Designing an antibody Fv against a YcfA-like protein

An arginine projects from a helix of the target, a YcfA-like protein from Bacillota, and meets both chains of the starting antibody Fv. All structures and outcomes described here are computed predictions, plausible but unverified by measurement.

Target sequence: MKSYSSREILKILNADGWYEVNCVGDHHQFKHPIKKGKVTVPHPKKDLPIRTVKSIFKQAGINIS

Starting design: VH: QVQLVQSGAEVKKPGASVKVSCKASGYTFTTNEMNWVRQATGQGLEWMGWMDGNSGITGYAQKFQGRVTMTRNTSISTAYMELSSLRSEDTAVYYCARAQLLDPSTHSFAMDVWGQGTTVTVSS VL: QSVLTQPPSVSAAPGQKVTISCSGSSSNIGSRNVYWYQQLPGTAPKLLIYSNNKRPSGIPDRFSGSKSGTSATLGITGLQTGDEADYYCGTLDRSLDGAEVFGGGTKLTVL

Folding the sequences together gives this model.
Amino acid sequence: MKSYSSREILKILNADGWYEVNCVGDHHQFKHPIKKGKVTVPHPKKDLPIRTVKSIFKQAGINIS
Amino acid sequence: QVQLVQSGAEVKKPGASVKVSCKASGYTFTTNEMNWVRQATGQGLEWMGWMDGNSGITGYAQKFQGRVTMTRNTSISTAYMELSSLRSEDTAVYYCARAQLLDPSTHSFAMDVWGQGTTVTVSS
Amino acid sequence: QSVLTQPPSVSAAPGQKVTISCSGSSSNIGSRNVYWYQQLPGTAPKLLIYSNNKRPSGIPDRFSGSKSGTSATLGITGLQTGDEADYYCGTLDRSLDGAEVFGGGTKLTVL
Repeated sequence: MKSYSSREILKILNADGWYEVNCVGDHHQFKHPIKKGKVTVPHPKKDLPIRTVKSIFKQAGINIS
Repeated sequence: QVQLVQSGAEVKKPGASVKVSCKASGYTFTTNEMNWVRQATGQGLEWMGWMDGNSGITGYAQKFQGRVTMTRNTSISTAYMELSSLRSEDTAVYYCARAQLLDPSTHSFAMDVWGQGTTVTVSS
Repeated sequence: QSVLTQPPSVSAAPGQKVTISCSGSSSNIGSRNVYWYQQLPGTAPKLLIYSNNKRPSGIPDRFSGSKSGTSATLGITGLQTGDEADYYCGTLDRSLDGAEVFGGGTKLTVL
């Protein structure tokens, strides 16, 4: 799996319809109009840990390639 | 039809600020990232920064950090770029460009629609 | 000095083929997708190629892209006088906090 910056993750989330509802510290929280649950992204981050990227994609129901 | 229409040309003195608007139509403004790119006469493209249309989260190129502010008004689908403490070397055409997801399988984005450009001239 | 290196100019006759190179590094072309823009005189840039080698709707197949290692290439066949323009490669750069970076541009002259 390649590395992702938080900017890249935010672009992917926005394209999938996730919108920000809250921010606590550097942790931005997102909801989706149809999908259930909440997604949290630390931002700004140059390189997100792979575990964090996998967790975000899983929570968002977004396939990674 | 997706379209970005920018505000008109500006003439400014050194030390002033300029605010360029970019009105989007033909797509849901909040689903895309807006970018700003400038081009001085006879020069290449220079990326200034991005703004998420939904959240308003921004990131600026290091060169412009502290002088540029990007904002939006989602109710009128309009993005803004304000550049302060203008100098003669800021004389350029300023473009807005939306980033669109063009390849979902690789999450590949590109700036697929550009505004017509706004000429900003800074002269003493 | 642009992050990505392009030749400043190329030229060829109508009907011929030209290639435009774009050289980067592992932090940009080597790890991220490449896009190409055409800028006709006096106009805004127009997207020609995304995802290294794909064309948006309306771009003819005589425009092609490829990427190998840290370099990318735009190919143009069947040159027309209307292809006379500046061409820019672009990508993201990991070392610049995910900033967009462009090549310095290549002026194509169709003789």

Binder residues carry the prefix VH or VL, and unprefixed residues belong to the target. Numbering runs sequentially along each chain, without an antibody scheme.

That arginine, Arg7, forms salt bridges with VH Glu33 and VL Glu100, hydrogen-bonds to VH Asn35 and the backbone of VL Gly98, and rests against VH Trp50. Beside it, Glu8 pairs with VL Arg32. Further along the helix, the VH loops cover Lys11, Ile12, Asn14 and Ala15. Each variant is made from the best design so far, called the current lead.

Variant 1. Versus the starting design, the variant with VH Asn54 to Tyr and VH Phe109 to Trp is predicted to be the weaker binder. VH Phe109 lies against Lys11, Ile12 and Ala15, while VH Asn54 only grazes Asn14 and Trp18 through Glu20. Either larger ring could crowd the interface, but the variant cannot be placed reliably on the target, so the cause stays open.

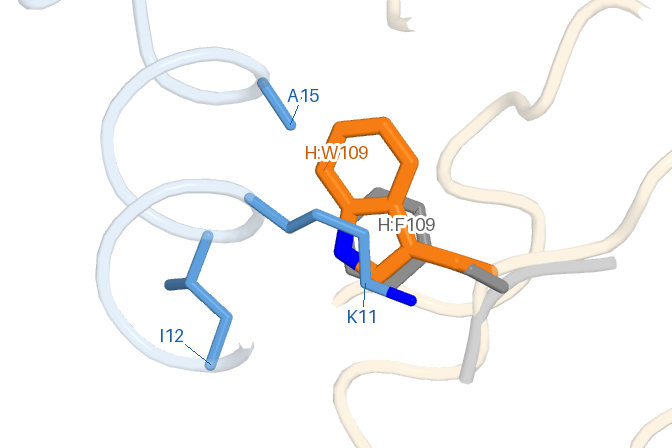
VH Phe109 to Trp, laid onto the earlier design's pose, with the old side chain gray, the new one orange and target Lys11, Ile12 and Ala15 blue. Here and below, any dashes link polar atoms that lie close in one sampled model; some don't hold up in repeat predictions, and the text doesn't count them.

Variant 2. With VH Thr31 to Arg, predicted affinity increases greatly. The threonine in CDR-H1 hardly reaches Asn14 and Ala15, whereas the arginine settles against Gly17, just past the end of the helix. Its length probably lets it cover surface that a short side chain misses. This variant becomes the current lead.

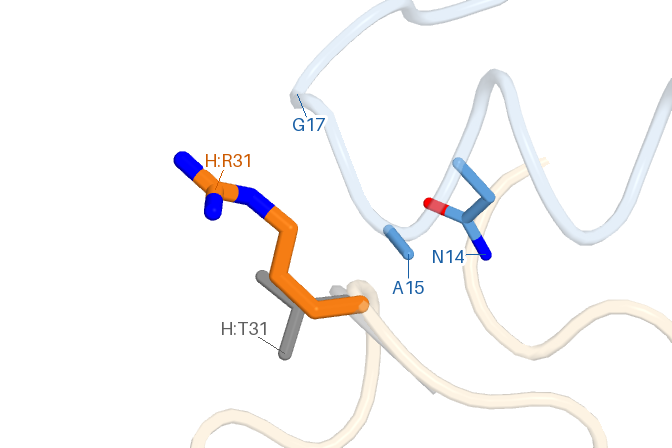
VH Thr31 to Arg, with target Asn14, Ala15 and Gly17.

Variant 3. The prediction for VH Ala99 to Leu with VL Gly98 to Ala is a gain in affinity. VH Leu99 turns a glancing contact with Lys11 into packing, and VL Ala98 adds a methyl against Arg7 while keeping the backbone hydrogen bond. Elsewhere, VH Arg31 gains hydrogen bonds to the backbone of Asn14 and Ala15, VH His107 meets Phe57, and VH Glu33 loses a salt bridge with Lys11. Either substitution may improve the fit, and both are carried forward.

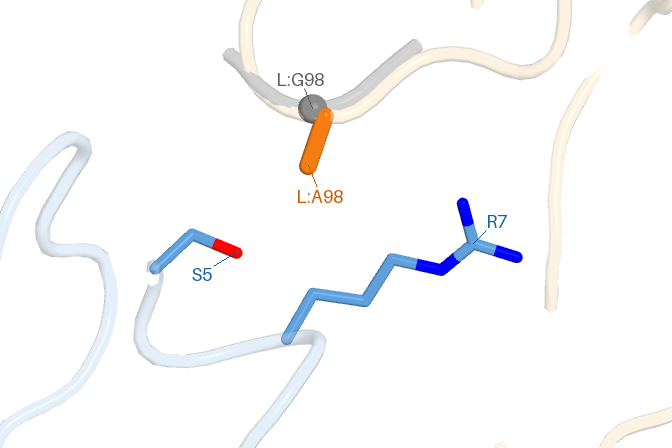
VL Gly98 to Ala, with target Ser5 and Arg7.

Variant 4. The Fv with VH Leu101 to His and VH His107 to Leu is expected to bind far less tightly than the current lead. In the lead, VH Leu101 covers Ala15, and VH His107 sits against Ile12 and Phe57 while hydrogen-bonding to the Asn63 backbone. A leucine side chain cannot make that bond, and histidine may be too polar for Ala15. With no dependable structure for the variant, both explanations are tentative.

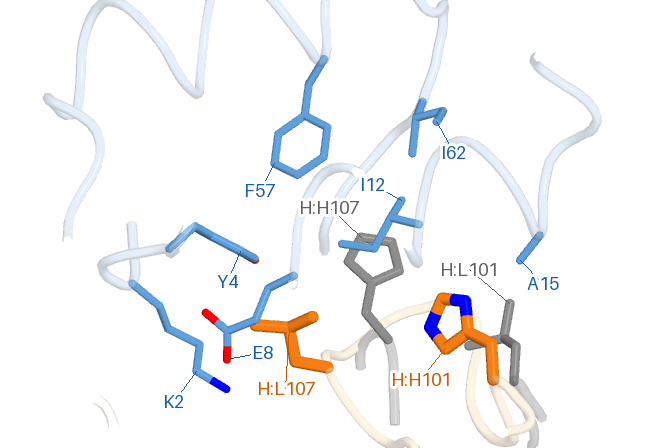
VH His107 to Leu and VH Leu101 to His, with target residues including Ile12, Ala15 and Phe57.

Variant 5. Versus the current lead, the VH Asn32 to Pro variant is predicted to be about as good a binder. The asparagine only brushes Asn14, and proline makes no lasting contact. VH Arg31 trades its bonds to the Asn14 and Ala15 backbone for one from its own backbone to Asn14, and VH His107 leaves Phe57, with little apparent net effect. The substitution is not kept.

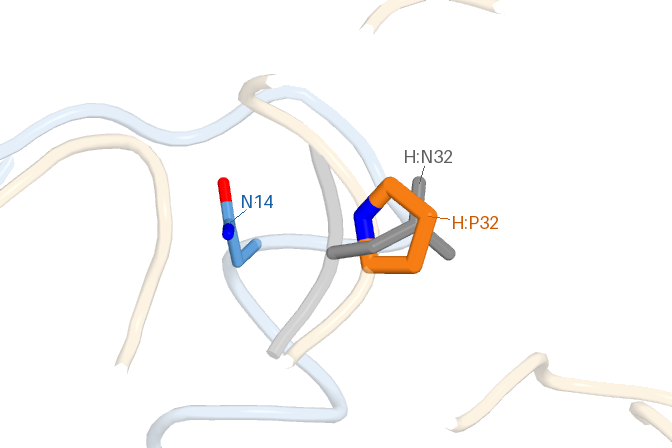
VH Asn32 to Pro, with target Asn14.

Variant 6. With VH Arg31 to Lys and VL Ala98 to Gly, modelled affinity decreases. Lysine keeps the charge but loses the bonds to the Asn14 and Ala15 backbone and the contact with Gly17. Glycine retains its backbone bond to Arg7 but gives up the packing. Either loss could matter, and a new bond from the VL Ser95 backbone to Lys46 apparently does not compensate.

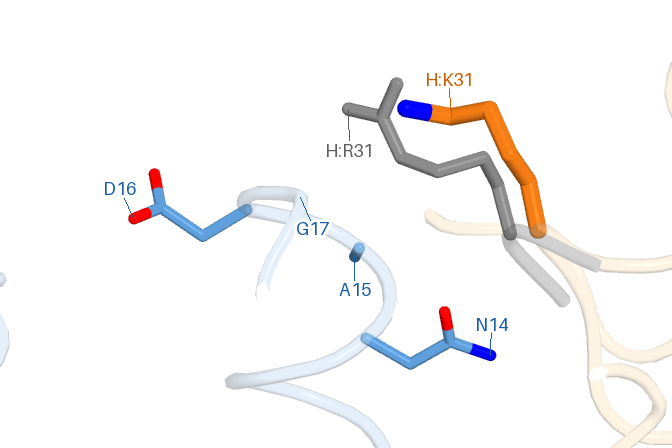
VH Arg31 to Lys, with target Asn14 through Gly17.

Variant 7. The prediction for VH Thr106 to Ser is no real difference in affinity. Both side chains skim Lys2, serine also skims Ser65, and VH His107 loses contact with Phe57. The removed methyl seems to do little at this edge of the interface, and the lead stays as it is.

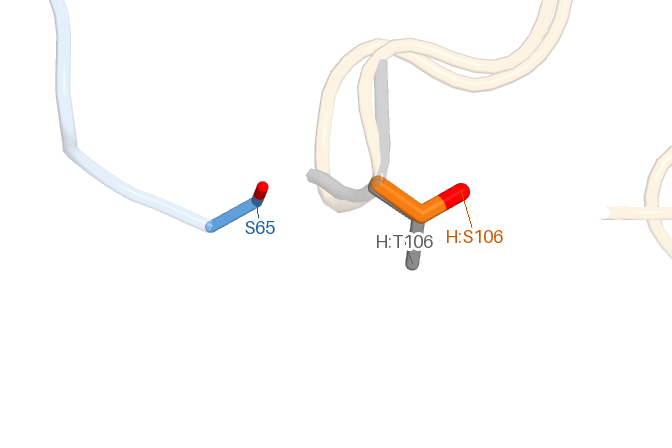
VH Thr106 to Ser, with target Ser65.

Variant 8. The Fv with VH Asn32 to Ser and VL Arg32 to Tyr is expected to bind much more weakly than the current lead. VH position 32 stays marginal to Asn14. Tyrosine touches and hydrogen-bonds to Glu8 but lacks the arginine's salt bridge there and its bond to the Ser3 backbone. VH His107 also releases Phe57 and Asn63, and VL Ala98 stops packing against Arg7. The lost charge is a plausible cause, though this pair does not isolate it.

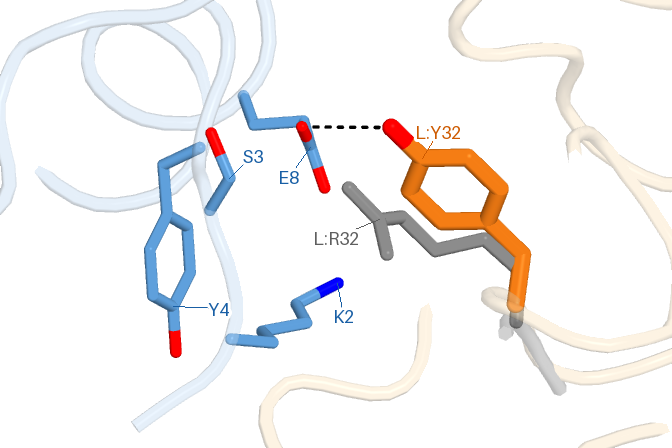
VL Arg32 to Tyr, with target Lys2, Ser3, Tyr4 and Glu8.

Variant 9. Versus the current lead, the VL Arg32 to Asp variant is predicted to be by far the weaker binder. Aspartate replaces a repulsion from Lys2 with a salt bridge, but puts negative charge beside Glu8. VL Arg94 takes over the contacts with Glu8 and the Ser3 backbone, along with the nearness to Lys2. VH Arg31 loses its bonds to Asn14 and Ala15, and VH Glu33 leaves Lys11. Complementing Glu8 appears to matter more here than complementing Lys2.

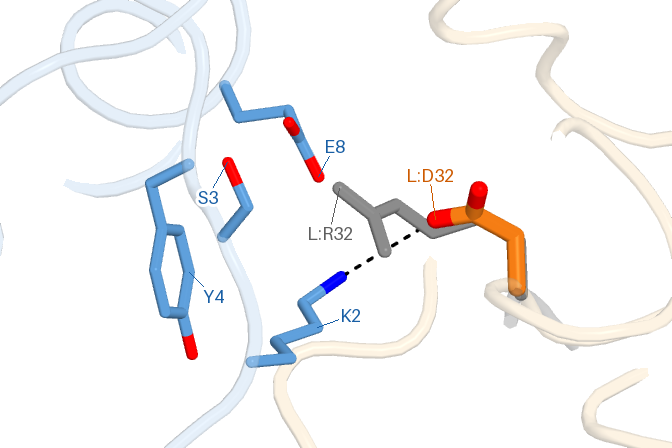
VL Arg32 to Asp, with target Lys2, Ser3, Tyr4 and Glu8.

Variant 10. With VH Asp52 to Thr and VL Glu100 to Trp, computed affinity falls sharply. Threonine touches Asn14 without the former hydrogen bond, and tryptophan scarcely reaches Arg7, where glutamate supplies packing and a salt bridge. CDR-H2 gains bonds to the Trp18 and Glu20 backbone, VH Ile57 exchanges His28 and His43 for Phe30, and VH Arg31 loses its bond to Asn14. Weaker polar pairing at Arg7, Asn14 or both probably outweighs the gains.

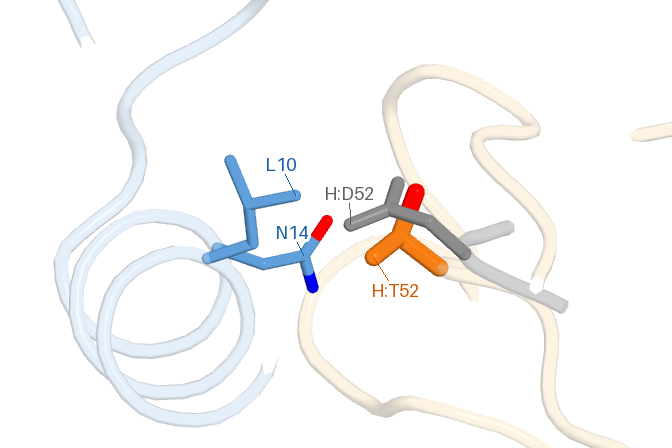
VH Asp52 to Thr, with target Leu10 and Asn14.

Variant 11. The prediction for VH Asn32 to Gln with VH Glu33 to Asp is a large loss in affinity. In the lead, VH Asn32 is peripheral, while VH Glu33 pairs with Arg7 and lies against Lys11. Aspartate is one methylene shorter and may not reach, but the variant yields no trustworthy complex in which to check this.

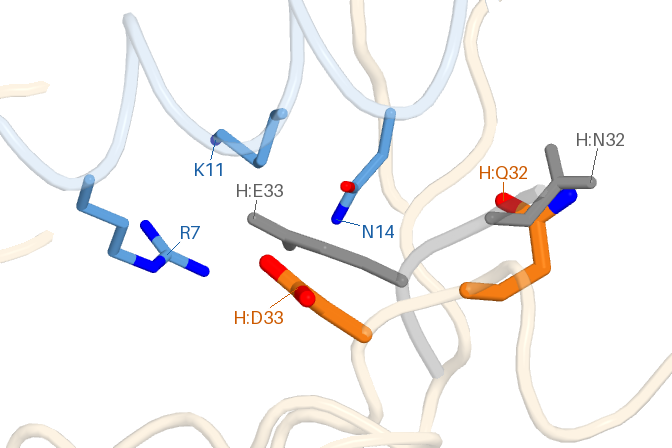
VH Glu33 to Asp and VH Asn32 to Gln, with target Arg7, Lys11 and Asn14.

Variant 12. The Fv with VH Asp52 to Asn and VH Ser105 to Glu is expected to bind more tightly than the current lead. VH Asn52 preserves the hydrogen bond to Asn14, and VH Glu105 bonds to Ser65 through its backbone, as the serine does. VH Leu99 and VH His107 lose their packing against Lys11 and Phe57, respectively, so the contacts do not explain the gain. Both substitutions are carried forward.

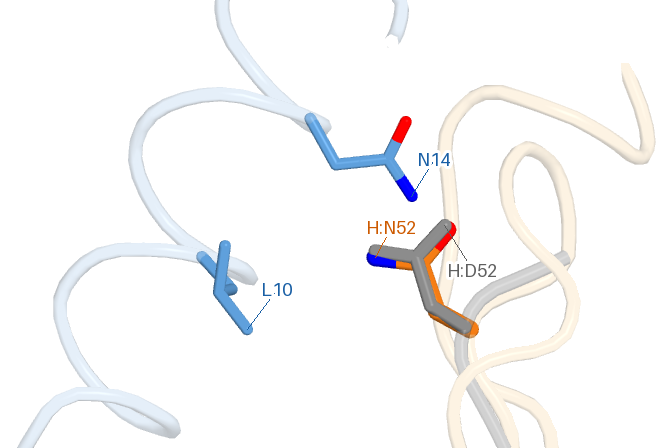
VH Asp52 to Asn, with target Leu10 and Asn14.

Variant 13. Versus the current lead, the variant with VH Arg31 to Thr and VH Glu105 to Arg is predicted to be the weaker binder. VH Thr31 offers only a bond from its backbone to Asn14, in place of the arginine's hold on Asn14, Ala15 and Gly17. VH Arg105 keeps the backbone bond to Ser65. Variant 2 suggests that losing VH Arg31 is costly, although the charge reversal may contribute.

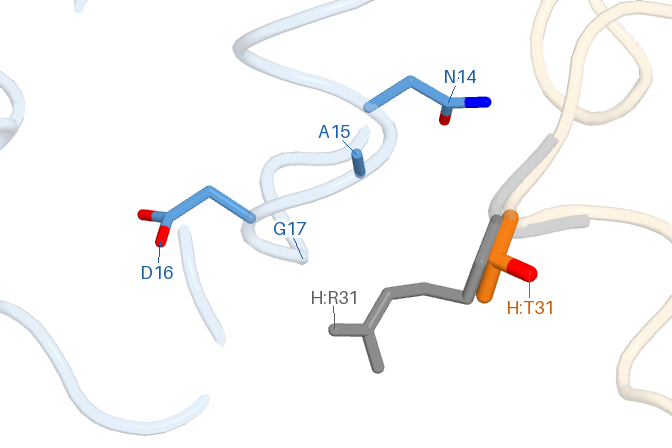
VH Arg31 to Thr, with target Asn14 through Gly17.

Variant 14. With VH Arg31 to Lys and VL Ala98 to Gly, now made in the newer lead, predicted affinity drops steeply. Lysine bonds to Asn14 only through its own backbone, and glycine again forfeits the packing against Arg7. This time VH Asn52 also loses its bond to Asn14 and VH Asn54 leaves Tyr19, which may explain the larger penalty than in variant 6.

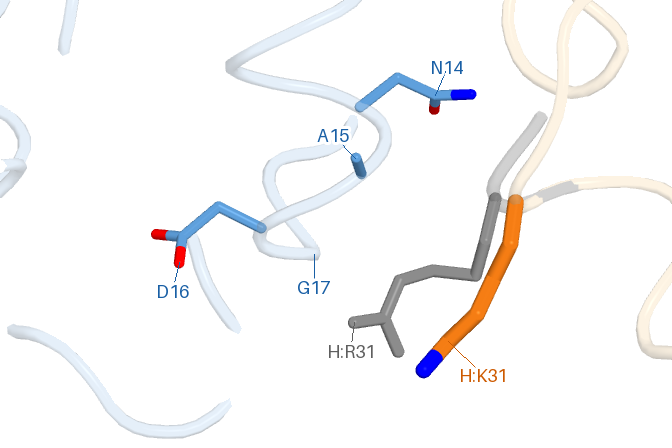
VH Arg31 to Lys, with target Asn14 through Gly17.

Variant 15. The prediction for VH Asn35 to Glu is a large loss in affinity. A hydrogen bond to Arg7 becomes a salt bridge, and the VH Arg31 backbone gains a bond to Asn14. However, VH Asn52, VH Asn54 and VH Ile57 lose contacts with Asn14, Tyr19 and His43, respectively. Arg7 already has VH Glu33 and VL Glu100 as partners, so another carboxylate may crowd or repel them.

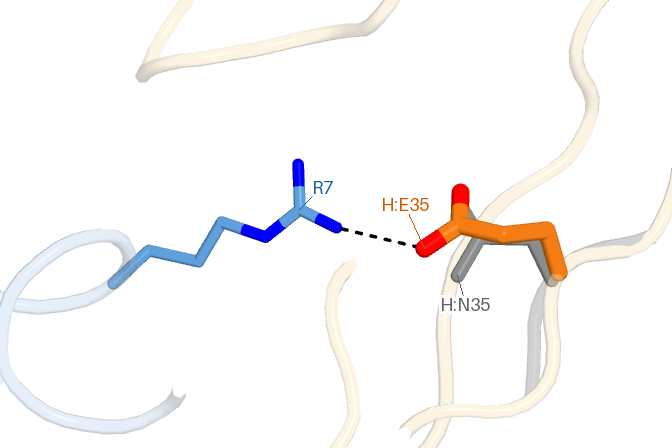
VH Asn35 to Glu, with target Arg7.

Variant 16. The Fv with VL Leu92 to Phe is expected to bind less tightly than the current lead. Both side chains rest against Glu8, so the ring gains no new partner, and VH Arg31 loses its bond to the Asn14 backbone. The extra bulk may shift how the Fv sits on the helix.

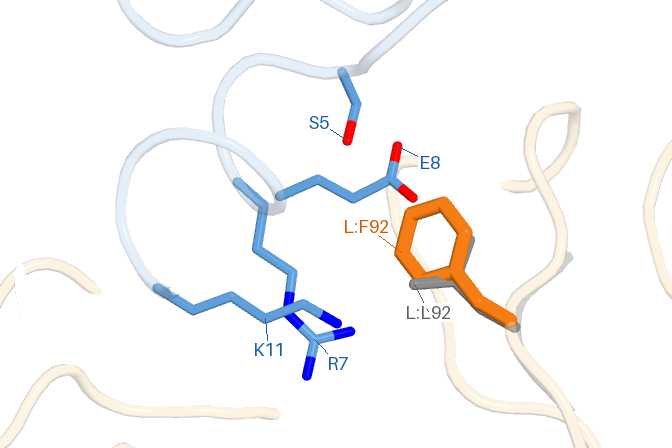
VL Leu92 to Phe, with target Ser5, Arg7, Glu8 and Lys11.

The best design overall is variant 12, which has a confidently modelled interface and is predicted to bind far better than the start. It carries VH Thr31 to Arg, VH Asp52 to Asn, VH Ala99 to Leu, VH Ser105 to Glu and VL Gly98 to Ala.

Final design: VH: QVQLVQSGAEVKKPGASVKVSCKASGYTFTRNEMNWVRQATGQGLEWMGWMNGNSGITGYAQKFQGRVTMTRNTSISTAYMELSSLRSEDTAVYYCARLQLLDPETHSFAMDVWGQGTTVTVSS VL: QSVLTQPPSVSAAPGQKVTISCSGSSSNIGSRNVYWYQQLPGTAPKLLIYSNNKRPSGIPDRFSGSKSGTSATLGITGLQTGDEADYYCGTLDRSLDAAEVFGGGTKLTVL

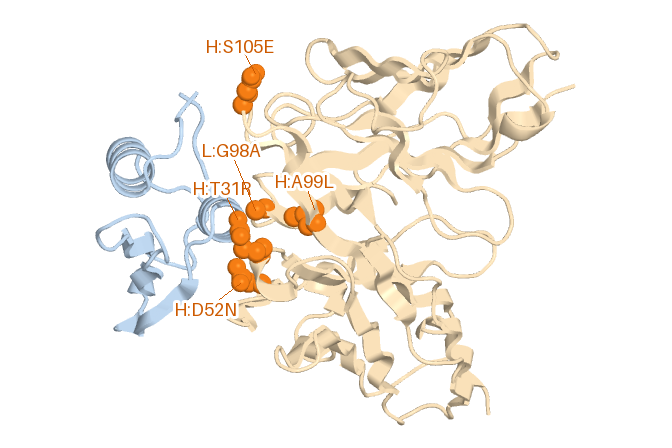
The whole final complex, with the target pale blue, the binder pale orange and side chains that differ from the start as orange spheres.

Against this target, the predictions favor a binder that complements the charges at one end of the helix and reaches over the other. Arg7 is held by glutamates at VH 33 and VL 100, tryptophan at VH 50 and a neutral amide at VH 35. Glu8 is best served by arginine at VL 32. At the far end, arginine at VH 31 gives the clearest single gain, reaching Gly17 and, in the final design, the backbone of Asn14 and Ala15. VH Leu101, VH His107 and VH Phe109 cover the nonpolar surface around Ile12 and Ala15. VH Leu99 with VL Ala98, and VH Asn52 with VH Glu105, are supported only as pairs.

The predictions disfavor an acid at VL 32 or VH 35 and phenylalanine at VL 92. Paired substitutions also suggest caution about shortening VH Arg31, disturbing the glutamates around Arg7 or reshaping the CDR-H3 residues over Ile12 and Ala15. Even a new salt bridge is disfavored where it comes with lost contacts elsewhere in the interface.